Interviewer: How does a binder fit a surface where charged helices sit beside aromatic strands and polar loops? That is the problem posed by this site on a DUF4258 domain-containing protein from the Terrabacteria group.

The target sequence is: MSEGPDYAELRRIFEAKQYVLTAHASSRAIERDIDDFEIEEAVLAGSVIEDYPDDKYSPSCLILGRTRRGRILHVHLCYPPTVKVITVYEPSPDEWESDLKTRKS

The starting nanobody is: QVQLVESGGGLVQPGGSLRLSCAASGISYRINEMGWYRQAPGKQRELVARSEEFAPPEYADSVKGRFTISRDNDKSTVYLQMNSLKPEDTAVYYCNIYEFGGSGVWDQESWGQGTQVTVSS

Designer: It has to pair charges and cover rings without crowding its own loops. Everything I say about structures and binding comes from prediction, not laboratory measurement. Numbering runs sequentially along each chain, without an antibody scheme, and each trial is compared with the incumbent, the best design so far.

Interviewer: What does the replacement F54G do in the binder's CDR2?

Designer: Predicted binding is greatly improved, and this becomes the incumbent. The phenylalanine lies against target Y52, H76, Y89 and R103. With glycine the pose shifts, and the backbone at 54 hydrogen bonds to target S92, E95 and W96. Binder E53 gains a salt bridge to target R103, while some CDR1 and CDR3 contacts disappear. I infer that the ring holds the loop away from a better backbone fit.

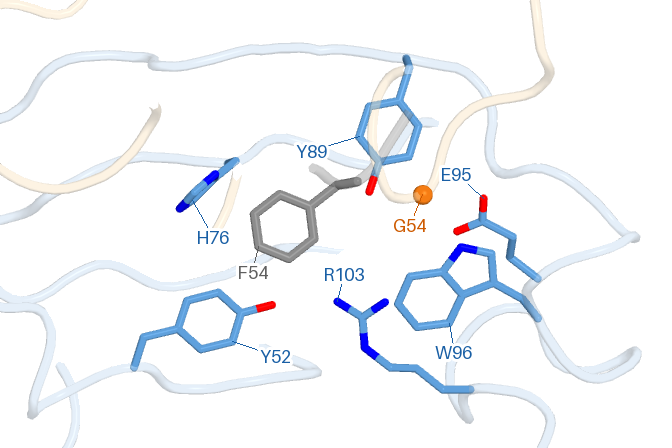
F54G is shown with the old side chain in gray, the new residue in orange and target residues, including Y52, Y89, E95 and W96, in blue. Each close-up shows one of several predicted models, with close polar atoms joined by dashes; only those that persist from model to model count as bonds in the text.

Interviewer: And S103P, in CDR3?

Designer: Predicted binding is essentially unchanged, so serine stays. A backbone hydrogen bond to target K84 gives way to proline resting against target Y57 and S58, apparently an even trade.

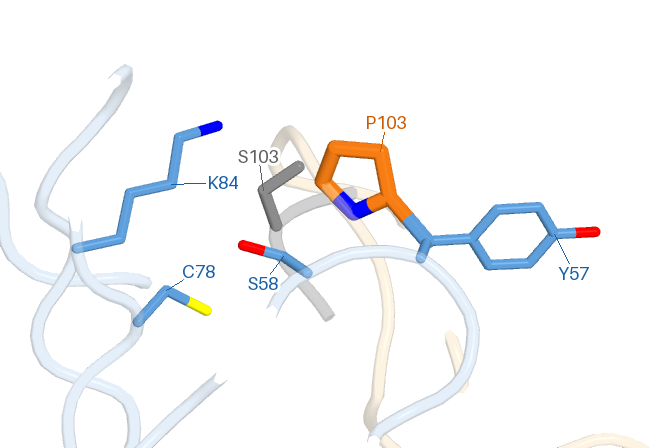
S103P is shown with target Y57, S58, C78 and K84.

Interviewer: What about adding a hydroxyl in CDR3 with F100Y?

Designer: It is about as good a predicted binder, and the incumbent stands. Phenylalanine touches target H24, H76 and I86. Tyrosine keeps H76 and I86, and its hydroxyl finds no evident partner.

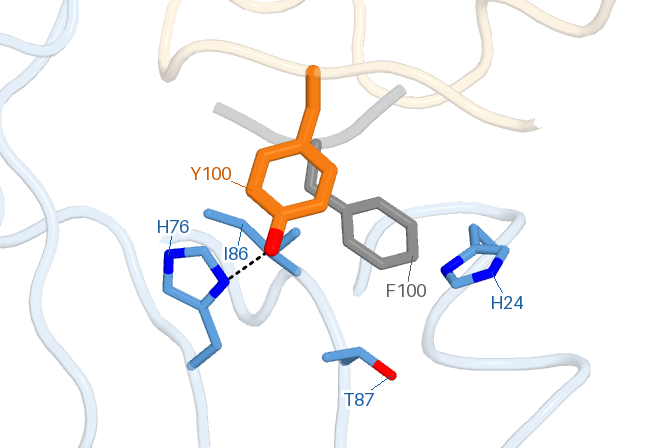
F100Y is shown with target H24, H76, I86 and T87.

Interviewer: How does A55T fare in CDR2?

Designer: It is a much poorer predicted binder. Both residues sit against target Y89, but binder E52 loses its packing on target T87. A branched side chain may be too bulky for this loop to settle, though the contact changes are small for so large a drop.

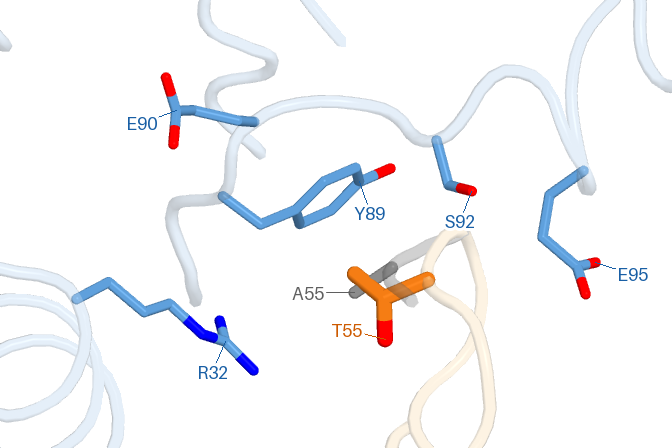
A55T is shown with target R32, Y89, E90, S92 and E95.

Interviewer: What happens with G101V in CDR3?

Designer: Predicted binding hardly moves, and glycine remains. It only grazes target D55, and valine makes no consistent contact, so the added hydrophobic surface seems to go unused.

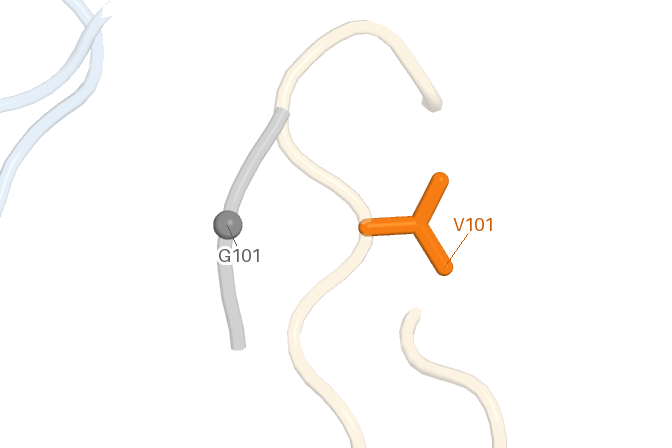
G101V is shown with the old binder laid onto the new pose and no target residue close enough to draw.

Interviewer: And E52W in CDR2?

Designer: Predicted binding is sharply reduced. The glutamate forms a salt bridge with target R32 and a hydrogen bond with target T87. Tryptophan leans on target H24, H76 and T87 but makes neither bond, and binder G54 loses its hydrogen bond to target E95. Extra packing appears to be a poor substitute for those polar links.

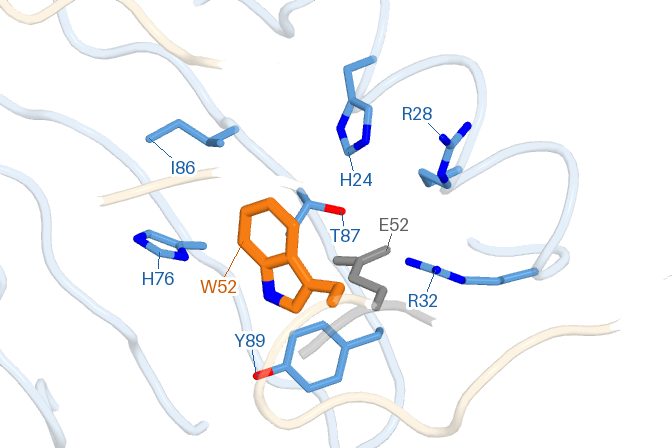
E52W is shown with target H24, R32, H76 and T87.

Interviewer: Binder R50, also in CDR2, lies near target R28 and R32. What does R50W do?

Designer: The result is a far poorer predicted binder. Despite those positive neighbors, the arginine lies along target R28 and pairs with target E31. Tryptophan only brushes the two target arginines, and binder E33 loses its salt bridge to R28. The charge network probably outweighs any repulsion within it.

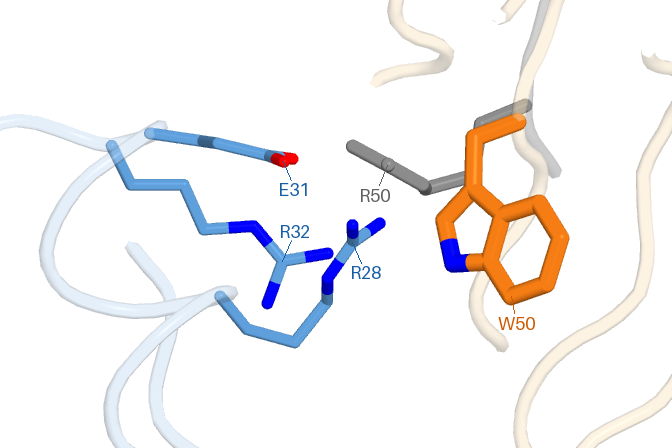
R50W is shown with target R28, E31 and R32.

Interviewer: What does F100Q do in CDR3?

Designer: Predicted binding stays about level, so phenylalanine is retained. Glutamine gives up target H24 and H76 but still meets target I86, which binder W106 now also touches. A ring seems optional here.

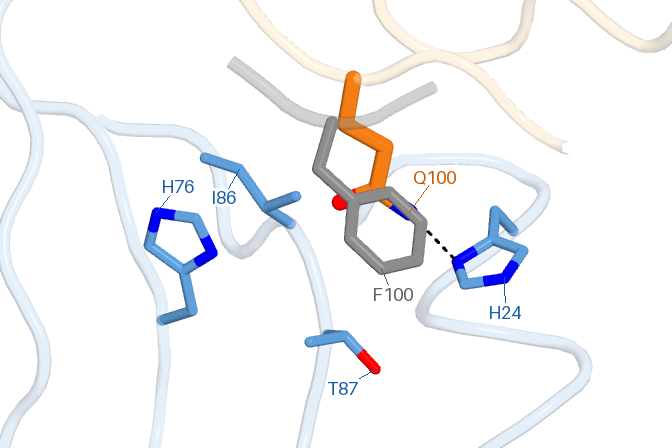
F100Q is shown with target H24, H76, I86 and T87.

Interviewer: How about I31W, in CDR1?

Designer: This is a much better predicted binder and becomes the incumbent, with G54 carried along. Isoleucine contacts target Y52. Tryptophan keeps that, reaches target H76 and hydrogen bonds to target D55. An indole offers a broad face and an NH donor, which plausibly suits aromatic residues beside a carboxylate. Elsewhere, binder E52 takes over from binder E33 in hydrogen bonding to target H24, and binder W106 settles against target Y57.

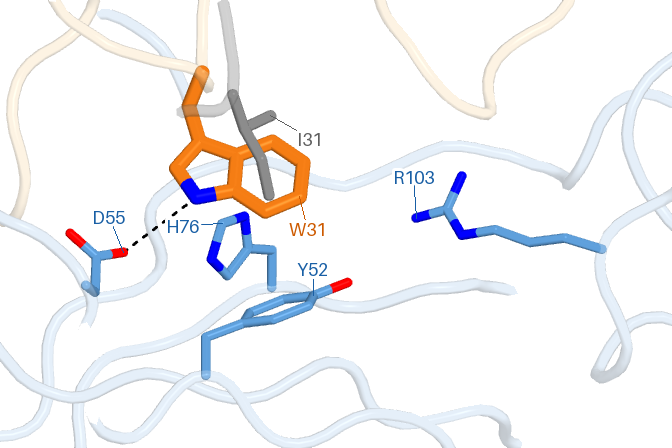
I31W is shown with target Y52, D55, H76 and R103.

Interviewer: What follows from G54K in CDR2?

Designer: Predicted binding is heavily reduced. Lysine makes a salt bridge to target E50, hydrogen bonds to target Y52 and lies against target L62 and Y89, though near the positive R103. But the pose shifts, the backbone bonds to target S92, E95 and W96 vanish, and binder Y29 loses target D55 and K56. As with phenylalanine, a side chain here seems to cost the close backbone approach.

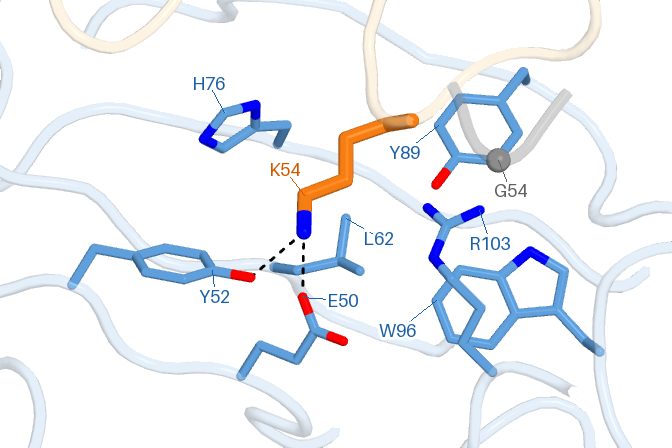
G54K is shown with target E50, Y52, L62, Y89, W96 and R103.

Interviewer: And S103Q in CDR3?

Designer: There is no real change in predicted binding, and the incumbent holds. Serine now rests on target K84. Glutamine also reaches target S58, C78, P80 and P81, and hydrogen bonds to the target backbone at P80 and T82. Binder W106 leaves target Y57 and binder E58 loses packing on target R32, which may offset those gains.

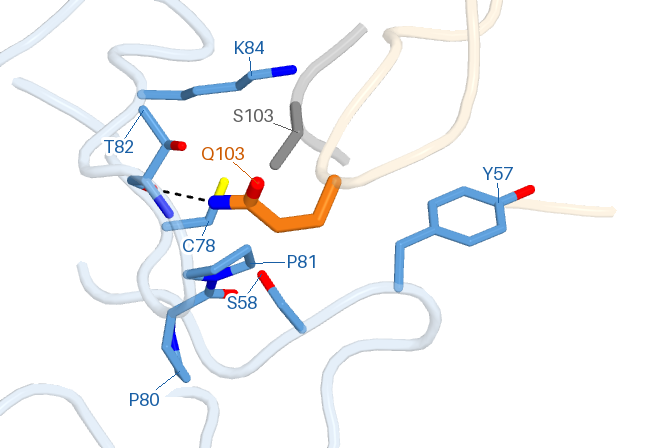
S103Q is shown with target S58, C78, P80, P81, T82 and K84.

Interviewer: Binder R30 in CDR1 sits close to target R103. What does reversing its charge with R30E do?

Designer: It makes a poorer predicted binder. The like-charge pairing goes, but glutamate finds no stable partner, not even target R103. The contacts leave this drop unexplained.

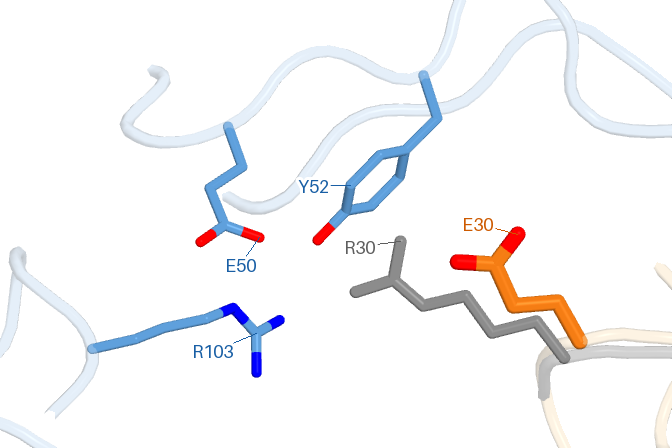
R30E is shown with target E50, Y52 and R103.

Interviewer: What about P56N in CDR2?

Designer: Predicted binding is much the same, so proline stays. Both residues touch target S92, and asparagine adds a hydrogen bond to it. That bond may merely repay the loss of water contacts or of proline's rigidity.

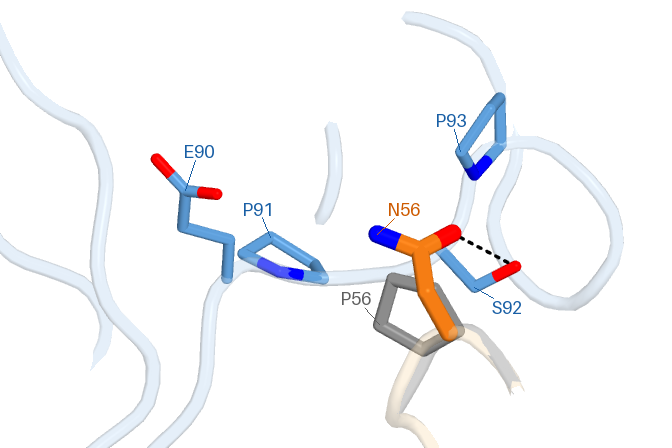
P56N is shown with target E90, P91, S92 and P93.

Interviewer: How does G101A do in CDR3?

Designer: Predicted binding is reduced. Glycine now skims target Y57, and alanine presses against it. That does not explain the loss, and since valine is tolerated in the earlier incumbent, I cannot say this position requires glycine.

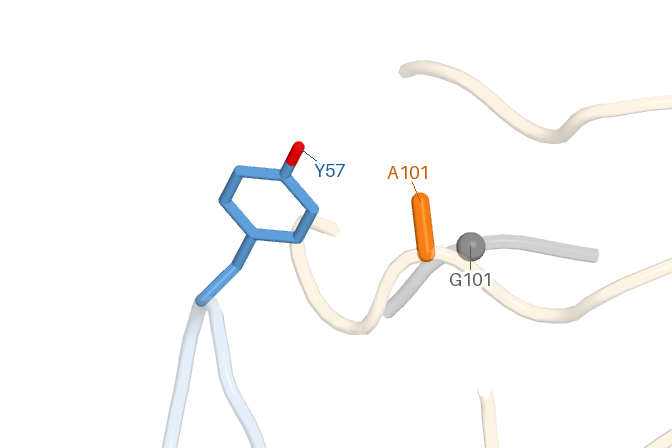
G101A is shown with target Y57.

Interviewer: And V105T, in the same loop?

Designer: It leaves predicted binding effectively unchanged, and valine is kept. Valine scarcely reaches target K84, and the similarly shaped threonine has no lasting contact, so the position looks peripheral.

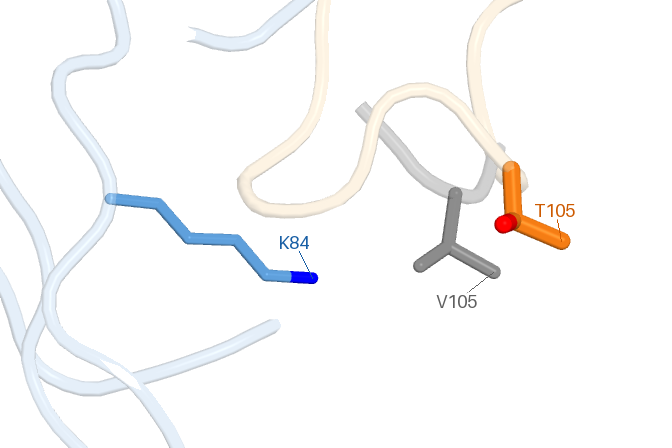
V105T is shown with target K84.

Interviewer: What does E53L do in CDR2?

Designer: The design becomes a far poorer predicted binder. Glutamate's salt bridge to target R103 is lost, and leucine makes only glancing contact with target Y89 and E95. A hydrocarbon cannot balance that arginine's charge, which is the likely cost.

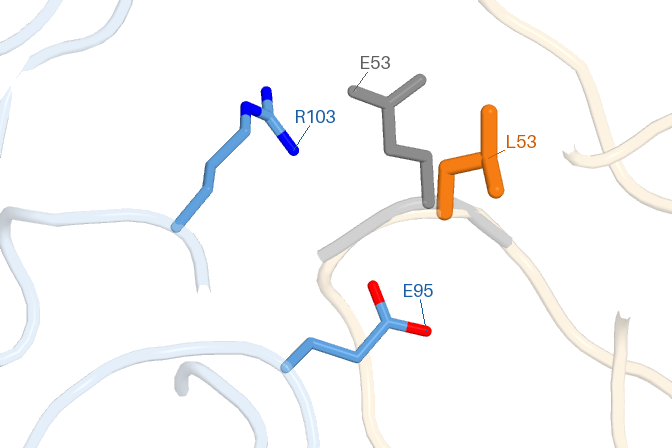
E53L is shown with target E95 and R103.

Interviewer: How does F100Y fare now that the incumbent carries W31?

Designer: Predicted binding again stays about where it is, and phenylalanine remains. Either ring covers target H24, I86 and T87. The hydrogen bond to target H24 passes from binder E52 back to binder E33, with no apparent net benefit.

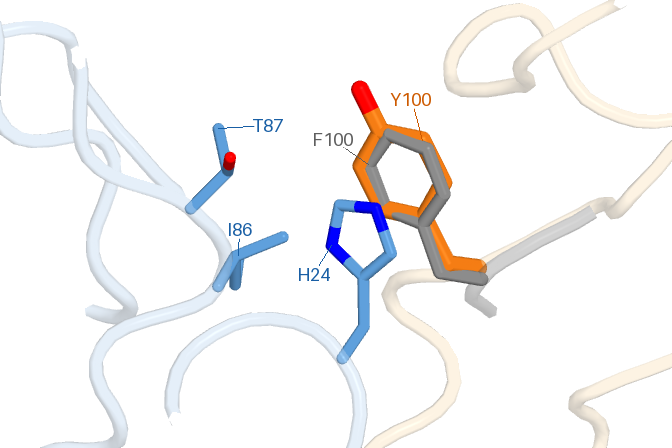
F100Y is shown with target H24, I86 and T87.

Interviewer: And R50L in CDR2?

Designer: Predicted binding is greatly reduced. Leucine loses the salt bridge to target E31 and hardly reaches target R28, and a new hydrogen bond from binder S28 to target K56 does not compensate. Leucine and tryptophan differ in size yet lose the same contacts, suggesting that arginine's charge and reach matter.

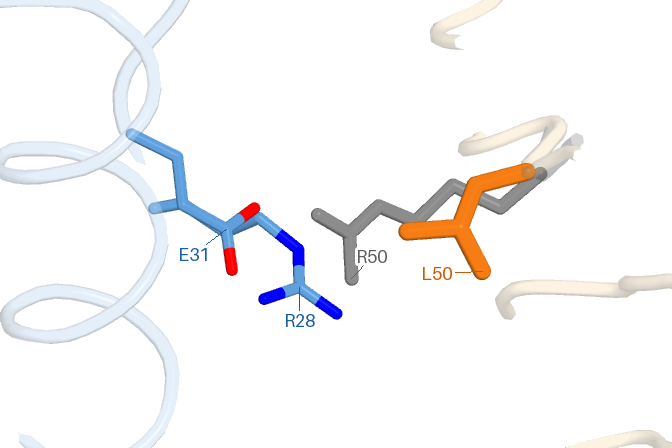
R50L is shown with target R28 and E31.

Interviewer: Which design is best overall?

Designer: The one carrying I31W/F54G. It is a far better predicted binder than the start, with a confidently modelled interface.

Its sequence is: QVQLVESGGGLVQPGGSLRLSCAASGISYRWNEMGWYRQAPGKQRELVARSEEGAPPEYADSVKGRFTISRDNDKSTVYLQMNSLKPEDTAVYYCNIYEFGGSGVWDQESWGQGTQVTVSS

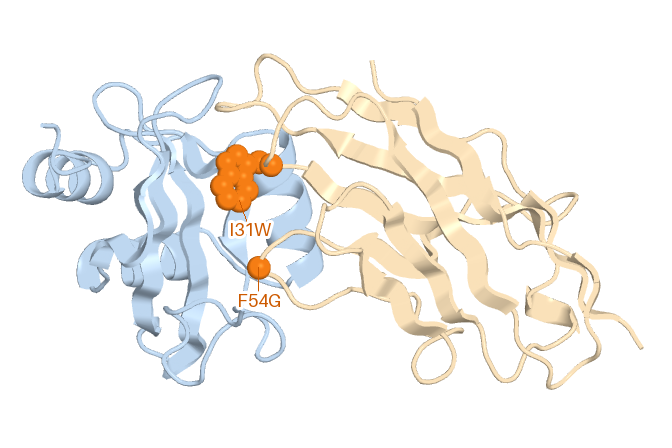
The whole final complex is shown with the target in pale blue, the binder in pale orange and the side chains that differ from the start as orange spheres.

Interviewer: What does this target want from a binder?

Designer: The predictions favor an interface carried by CDR2, with an aromatic anchor in CDR1. That means tryptophan at binder 31, against target Y52, H76 and D55. It means glycine at binder 54, letting the backbone meet target S92, E95 and W96, and a small alanine at binder 55 against target Y89. Around them, the predictions favor matched charges: binder R50 with target E31, binder E52 with target R32, and binder E53 with target R103.

Binder positions 56, 100, 103 and 105 tolerate the replacements tried, without predicted gain. The predictions argue against hydrophobic residues at binder 50, 52 or 53 and added bulk at 54 or 55, and less strongly against glutamate at 30 or alanine at 101.